Minibinder design against a DUF4143 domain-containing protein from Bacillota

Target sequence: MIQALSEDPVIESLNIRERTVLKRWILSEIQGRMLEDIVLLETMMRWPGPGKEVFVLQFALGEFDMVIFDPEKLECEVFEIKHSQVRTREQARHLLDPENRRKTEFRYGPITRKTVLYRGETCEEDGIRYQNVEEYLMQAG

Starting binder, 63 residues: SPSSDRRALIILWNMFSDVSEELVNDPDDESSRRKEEELDQLARRASRVIRRLKRQVRERRRQ

This is the structural model for those sequences.
């Protein structure tokens, strides 16, 4: 796949700097998707069967990368998953959107925690938990 | 086993990230093709593990 992209005629027409930028973007997308899959699978394995529900919640514009819904307590936790070591306000954009909150809480009850899983140090800022994703994954099991 | 697959996936993700960084930092030498081949192999291995885990999750939720 990655090697085949280097042989694509459009890619071959690019200069070396342009190819480097494109490869970085493609690799970043693959890394991000792998991380999302890993986190979702680990979380689903943590709550097998009829316990908590784990899913991606899509809106008209954007999504929560993961929602954990507790049908017994009628409450939920919402997550963004980022392949980044650096914390930015952009990462929490969808978690802080009032319309996303309203739609989510209507269906799944109160949001009890908002988390950005990323590759940096664990901390909390502006009501958002920024949690190191490798630490999150190591606690699964 | 599910436990070993989960650990293998984390390891594969870390290896993929390391090789990707090496490729970006040295984009114009002949070893770049070898690194791209390695990344393809790591991605394929990870995809197989992911599909196997997804099937296991579906089977458990149907029970």
């Amino acid at each position: 796949m990655i090697q085949a992209l280097s042989e694509d005629p459009v890619i071959e027409s690019l200069n070396i700097r342009e190819r480097t930028v494109l490869k970085r973007w493609i690799l970043s997308e693959i890394q991000g998707r792998m991380l999302e899959d890993i986190v979702l699978l680990e979380t689903m394995m943590r709550w097998p069967g009829p316990g908590k529900e784990v899913f991606v919640l899509q809106f008209a514009l954007g999504e929560f990368d993961m929602v954990i819904f507790d049908p017994e307590k009628l409450e939920c936790e919402v997550f963004e998953i980022k392949h980044s070591q650096v914390r930015t306000r952009e990462q929490a954009r969808h978690l802080l959107d009032p319309e996303n909150r309203r739609k989510t809480e209507f269906r799944y009850g109160p949001i009890t925690r908002k988390t950005v899983l990323y590759r940096g140090e664990t901390c909390e800022e502006d009501g958002i938990r920024y949690q190191n994703v490798e630490e999150y994954l190591m606690q699964a099991g | 086993s599910p436990s070993s697959d989960r650990r293998a996936l984390i390891i594969l993700w870390n290896m993929f990230s390391d090789v990707s960084e090496e490729l970006v930092n040295d984009p114009d030498d002949e070893s770049s093709r070898r690194k791209e081949e390695e990344l393809d192999q790591l991605a394929r291995r990870a995809s197989r593990v992911i599909r196997r885990l997804k099937r296991q999750v579906r089977e458990r939720r149907r029970q």

The binder laid two helices across a mostly helical face of the target. The target offered nonpolar side chains there, including Ile2, Leu27, Ile30, Met34, Leu35, Ile38, Leu41, Met44 and Met45, among polar ones such as Lys23, Gln31, Asp37, Glu42 and His83. All structures and outcomes here were computed, so experiments might show different effects on binding. Each trial was made on, and compared with, the best design so far, called the reference.

Trial 1. I10L and E37R were made together. In the binder's first helix, Ile10 packed against target Leu137, while Glu37 in the second grazed target Gln3. The design ranked about the same, and neither replacement was kept. Leu10 had only marginal contact with the target's Leu137, whereas Arg37 settled against its Gln3. The two changes may have offset each other, or both may have mattered little.

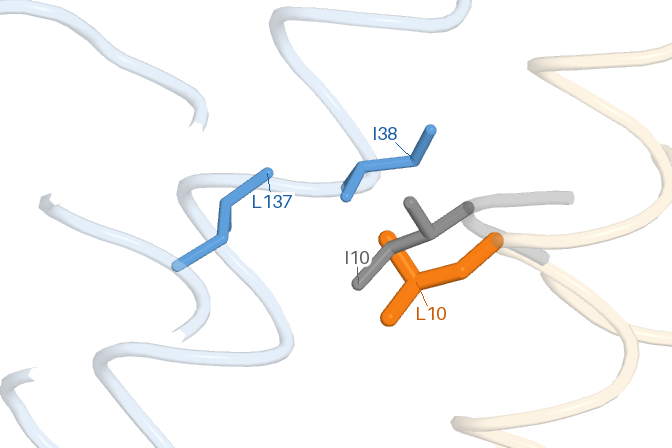
I10L beside target Ile38 and Leu137, with the old side chain in gray, the new one in orange and target residues in blue. Dashes in these pictures mark polar contacts in a single prediction; only those that persist from model to model count as bonds in the text.

Trial 2. V24I added a carbon to binder Val24, which rested on target Arg24 from the end of the first helix. The ranking was essentially unchanged, so valine stayed. Isoleucine lay against the same arginine, and its extra bulk apparently found no new surface to cover.

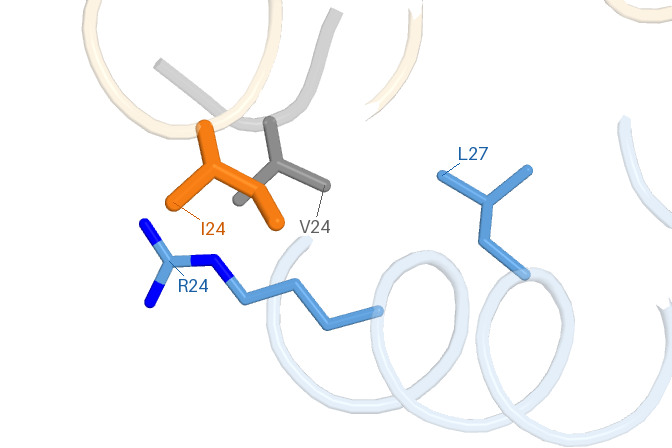
V24I with target Arg24 and Leu27.

Trial 3. W13V put a small branched side chain in place of binder Trp13, whose ring reached from the first helix to target Met34, Leu35, Ile38, His83, Arg119 and Glu134. The result was a predicted loss, and the replacement was dropped. The binder could no longer be placed on the target with confidence. Valine was probably too short to fill the space the ring had occupied.

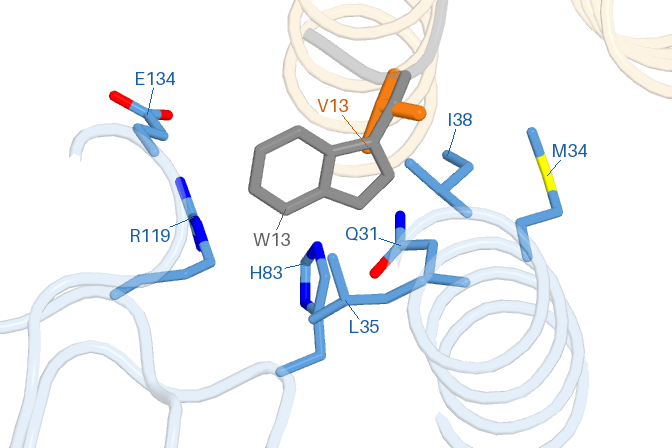
W13V among target Gln31, Met34, Leu35, Ile38, His83, Arg119 and Glu134.

Trial 4. P27R changed a proline in the binder's connecting loop that just brushed target Thr20. It ranked level with the reference and was not adopted. The arginine formed no lasting contact with the target, suggesting that this loop position lay outside the working interface.

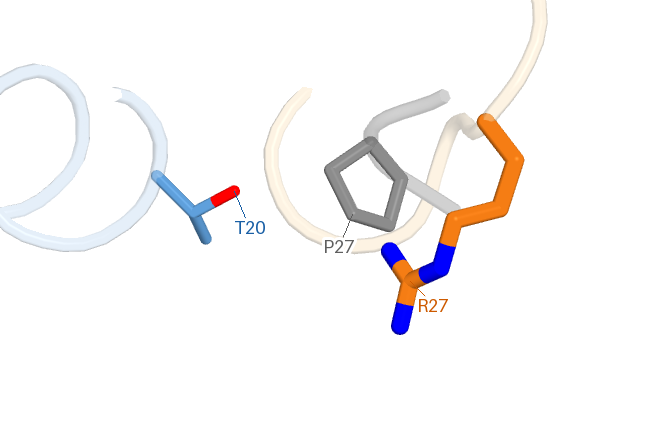
P27R near target Thr20.

Trial 5. F16W and L53I altered one residue in each binder helix. Phe16 sat among target Ile2, Leu27, Ile30, Gln31 and Met34, and Leu53 leaned on target Leu41. The pair ranked far worse and was discarded. No reliable binding arrangement emerged. Tryptophan may have been too large for the phenylalanine's pocket, but the trial could not separate that from any effect of isoleucine at position 53.

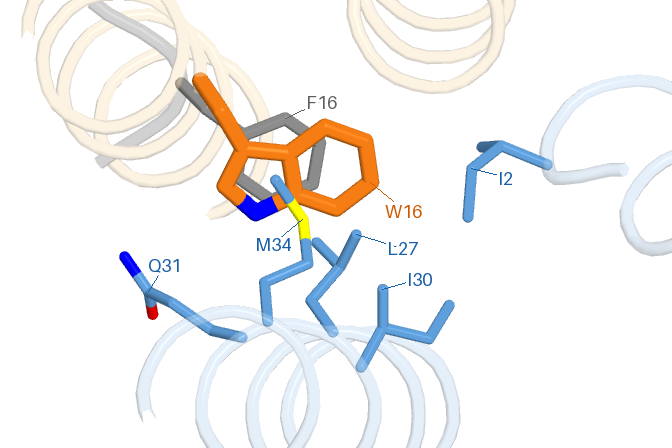
F16W among target Ile2, Leu27, Ile30, Gln31 and Met34.

Trial 6. V24A trimmed the binder valine lying on target Arg24, and R60M removed the charge from binder Arg60, which met target Pro48 near the end of the second helix. There was no clear predicted gain or loss, and the reference stood. Ala24 held no steady contact, and Met60 scarcely reached the proline. Binder Phe16 and Glu36 also lost touch with target Ile2, and Glu36 gave up its hydrogen bond to target Ser6. These contacts seemed to add little in this design.

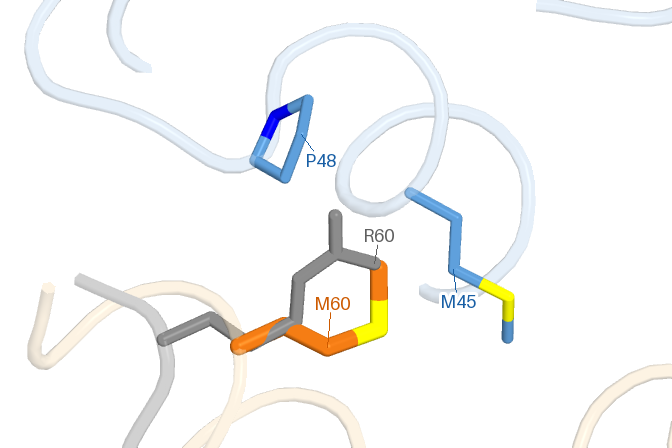
R60M beside target Met45 and Pro48.

Trial 7. D40V replaced an aspartate in the binder's second helix that packed on target Met1 and Ile2 and hydrogen-bonded to the backbone of Met1, Ile2 and Gln3. The variant ranked about the same, so aspartate remained. Valine could not make those bonds and only skimmed target Leu27. Binder Phe16 and Glu36 again left target Ile2, and the Glu36 bond to target Ser6 disappeared. However, binder Glu36 gained packing on target Lys23, and binder Lys54 formed a salt bridge with target Asp37, which may have compensated.

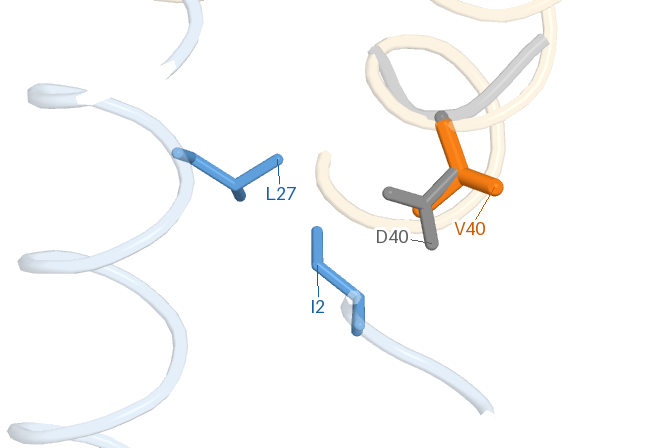
D40V near target Ile2 and Leu27, with the old binder laid onto the new pose.

Trial 8. S20A and K54R came as a pair. Binder Ser20, in the first helix, lightly touched target Leu27 and Gln31, while Lys54, in the second, lay along target Leu41. The ranking held steady, and neither was carried forward. Ala20 kept the same faint contacts. Arg54 still covered the leucine and added a salt bridge to target Asp37, without evident benefit, perhaps because water competes well for exposed charges.

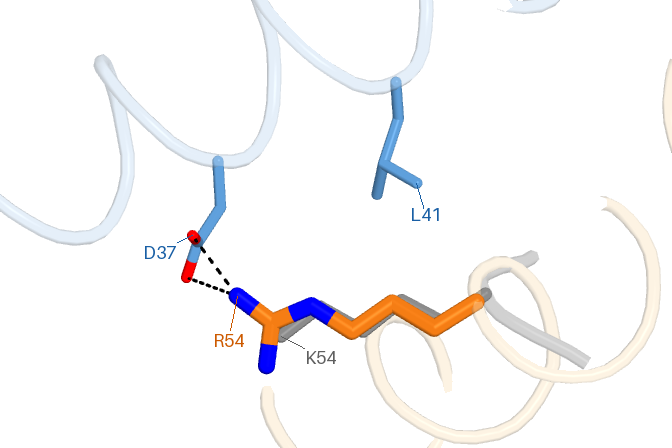
K54R with target Asp37 and Leu41.

Trial 9. P2S exchanged the proline at the start of the binder's first helix, which packed on target Met45, for serine. This ranked better and became the reference. Ser2 made only slight contact with the methionine, so the contacts did not explain the predicted gain. A less constrained start to the helix may have helped.

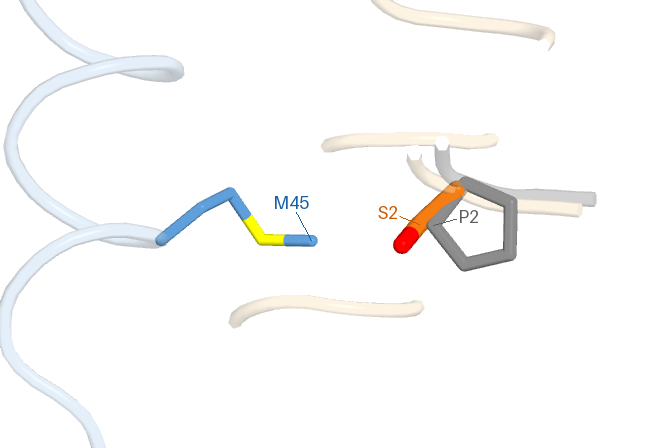
P2S beside target Met45.

Trial 10. F16I substituted an aliphatic side chain for binder Phe16, which in the new reference contacted target Leu27, Ile30, Gln31 and Met34. The design ranked worse, and phenylalanine was retained. Of those partners, isoleucine reached only Met34. Nonpolar character alone was apparently insufficient, and the pocket seemed to need the length and flat face of the phenyl ring.

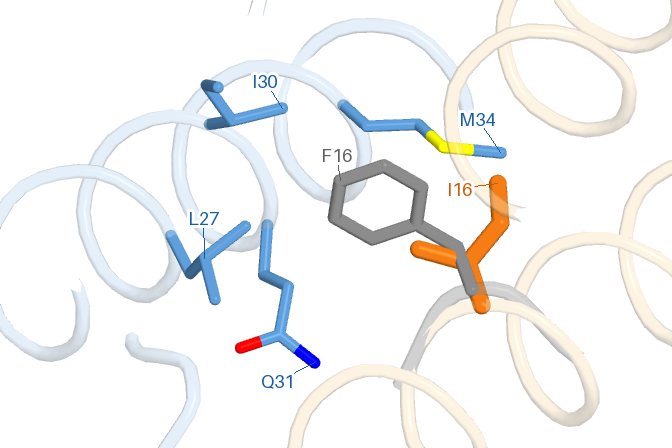
F16I among target Leu27, Ile30, Gln31 and Met34.

Trial 11. K54A cut binder Lys54, which ran along target Leu41, back to a methyl group. A predicted loss followed, leaving the reference in place. Alanine hardly touched the leucine. Since arginine had been tolerated in trial 8, the useful feature was probably a long side chain that could cover this leucine, though positive charge near target Asp37 may also have counted.

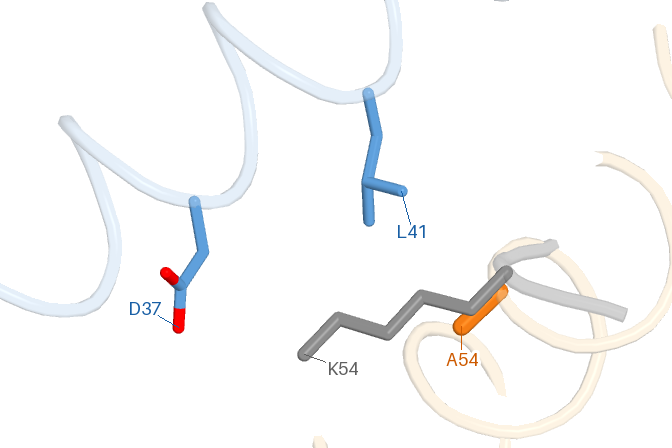
K54A with target Asp37 and Leu41.

Trial 12. R60L replaced binder Arg60, which by now hydrogen-bonded to the backbone of target Met45 as well as packing on Pro48. It ranked worse and was set aside. Leucine kept the proline contact but lost the hydrogen bond, a plausible cause. Methionine, which cannot supply that side-chain bond either, had been tolerated in trial 6, but alongside another replacement and against a reference that lacked the bond.

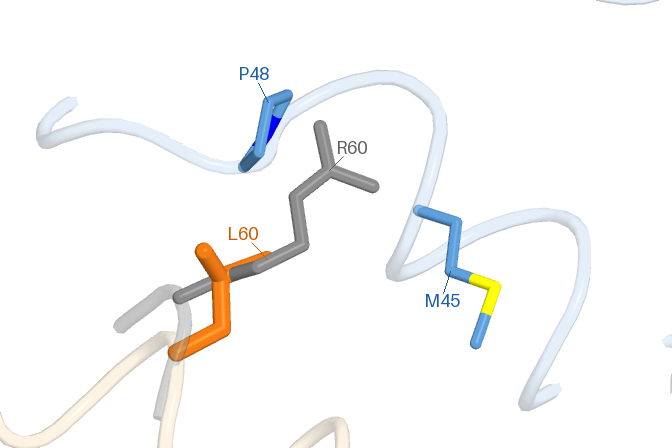
R60L beside target Met45 and Pro48.

Trial 13. L23A and R61Y changed two marginal binder residues. Leu23, in the first helix, grazed target Leu27, and Arg61, late in the second, brushed target Met44, Lys52 and Val54. The pair made no appreciable difference to the ranking and was not kept. Ala23 had no consistent partner, Tyr61 hydrogen-bonded to the backbone of target Met44, and binder Glu36 stopped packing on target Gln3. Small gains and losses may have cancelled.

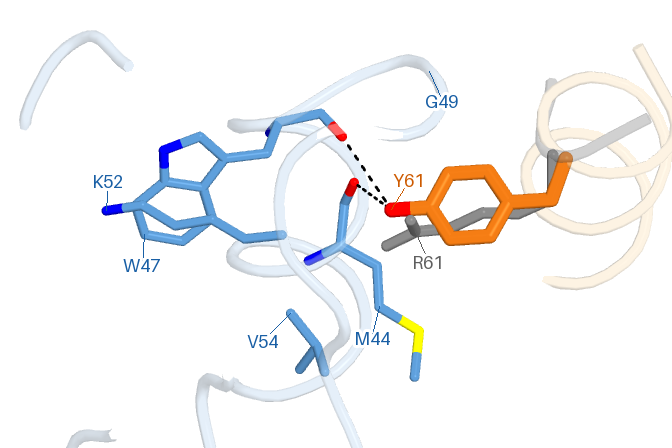
R61Y near target Met44, Trp47, Gly49, Lys52 and Val54.

Trial 14. V24L lengthened the binder side chain resting on target Arg24, while R61K changed the binder arginine that skirted target Met44, Lys52 and Val54. Together they gave a predicted gain, and both entered the reference. Leu24 spread across target Lys23, Arg24 and Leu27, whereas Lys61 had no stable target contact. Binder Ile50 also gained packing on target Asp37. Leucine branches farther from the backbone than valine or isoleucine, which may have let it cover more surface, but neither replacement was tested alone.

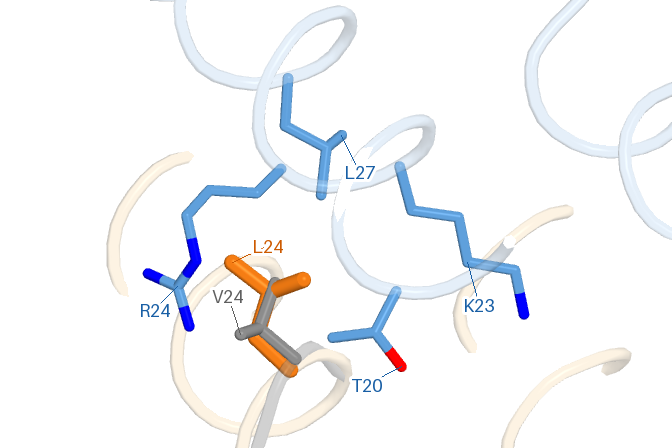
V24L with target Thr20, Lys23, Arg24 and Leu27.

Trial 15. I50L swapped binder Ile50, which packed from the second helix on target Asp37 and Leu41, for its isomer. The variant ranked worse, so isoleucine stayed. Leucine touched the same residues, but binder Ala46, a helical turn away, lost contact with target Met34. The different branching may have shifted how the helix sat on the target.

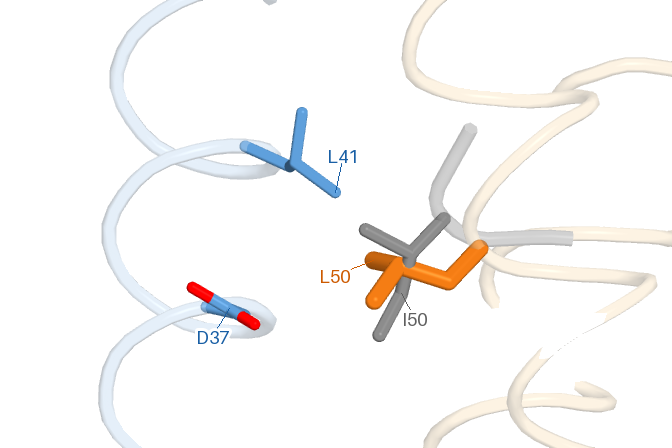
I50L with target Asp37 and Leu41.

Trial 16. L53V shortened binder Leu53, then in contact with target Leu41 and Met45. The outcome was a tie with the reference, which kept its leucine. Valine held on to target Leu41 but not Met45, and binder Arg6 gained packing on target Glu42. This tolerance of a side chain branched like isoleucine hinted, without proving, that F16W had caused the large predicted loss in trial 5.

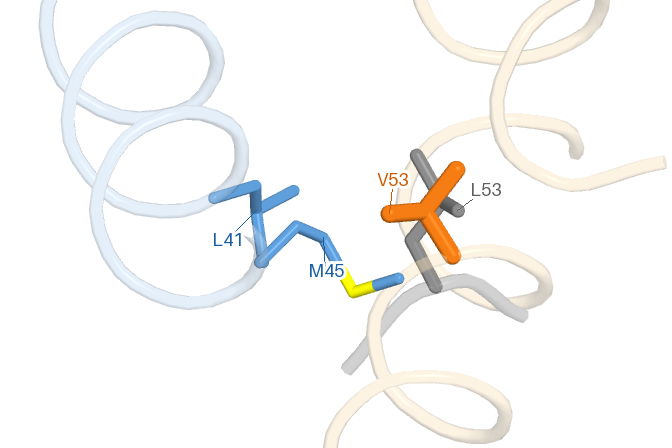
L53V beside target Leu41 and Met45.

Trial 17. W13Y put a smaller aromatic ring with a hydroxyl group at binder position 13, where tryptophan contacted target Met34, Leu35, Ile38, His83, Arg119 and Glu134. It ranked better and was adopted. Tyrosine let go of the target's Arg119 and Glu134, kept the other partners, added Gln31 and hydrogen-bonded to His83. Binder Arg6 gained packing on target Glu42, while binder Ser17 and Ser20 lost hydrogen bonds to target His83 and Gln31, respectively. Unlike valine, tyrosine probably preserved enough ring surface to fill the site, while also suiting its polar edge.

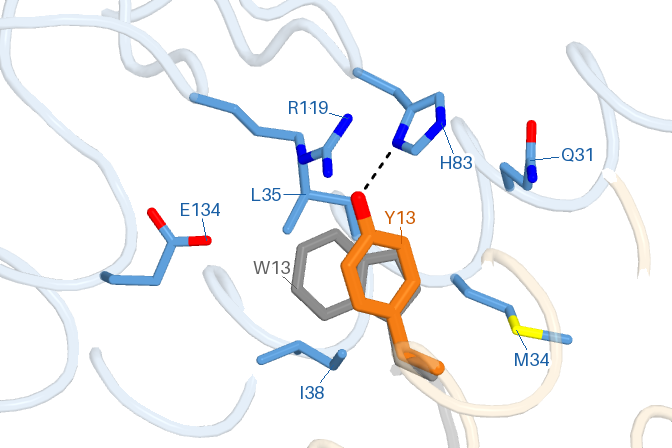
W13Y among target Gln31, Met34, Leu35, Ile38, His83, Arg119 and Glu134.

The best design carried P2S, W13Y, V24L and R61K. It ranked far better than the start, and its interface was predicted with confidence.

Final binder: SSSSDRRALIILYNMFSDVSEELLNDPDDESSRRKEEELDQLARRASRVIRRLKRQVRERKRQ

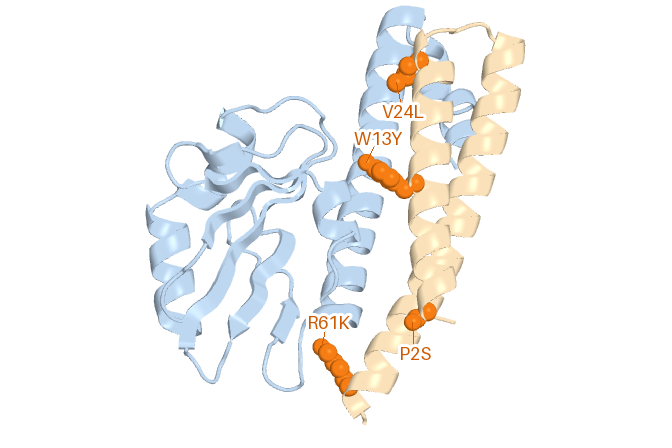
The whole final complex, with the target in pale blue, the binder in pale orange and side chains that differ from the start as orange spheres.

The predictions favored a binder anchored by two aromatic residues on its first helix. Position 13 did best with tyrosine, packed on target Met34, Leu35 and Ile38 and hydrogen-bonded to His83. Position 16 did best with phenylalanine, among target Leu27, Ile30 and Met34. Leucine at binder position 24, covering target Lys23, Arg24 and Leu27, was favored together with Lys61, and serine was preferred to proline at position 2.

On the second helix, the predictions favored isoleucine at position 50 by target Asp37, a long basic side chain at 54 near target Leu41, and arginine at 60 to reach the backbone of target Met45. Position 53 accepted leucine or valine. The salt bridges from binder Arg6 to target Glu42 and from binder Glu36 to target Lys23 were present in the final design but never tested directly.

The choices to avoid, by these predictions, were small branched side chains at either aromatic anchor, probably tryptophan at 16, alanine at 54, and leucine at 50 or 60. New polar contacts from positions 54 and 61, each tried within a pair of replacements, brought no predicted gain, which suggested that side-chain fit on the target's nonpolar surface deserved attention first.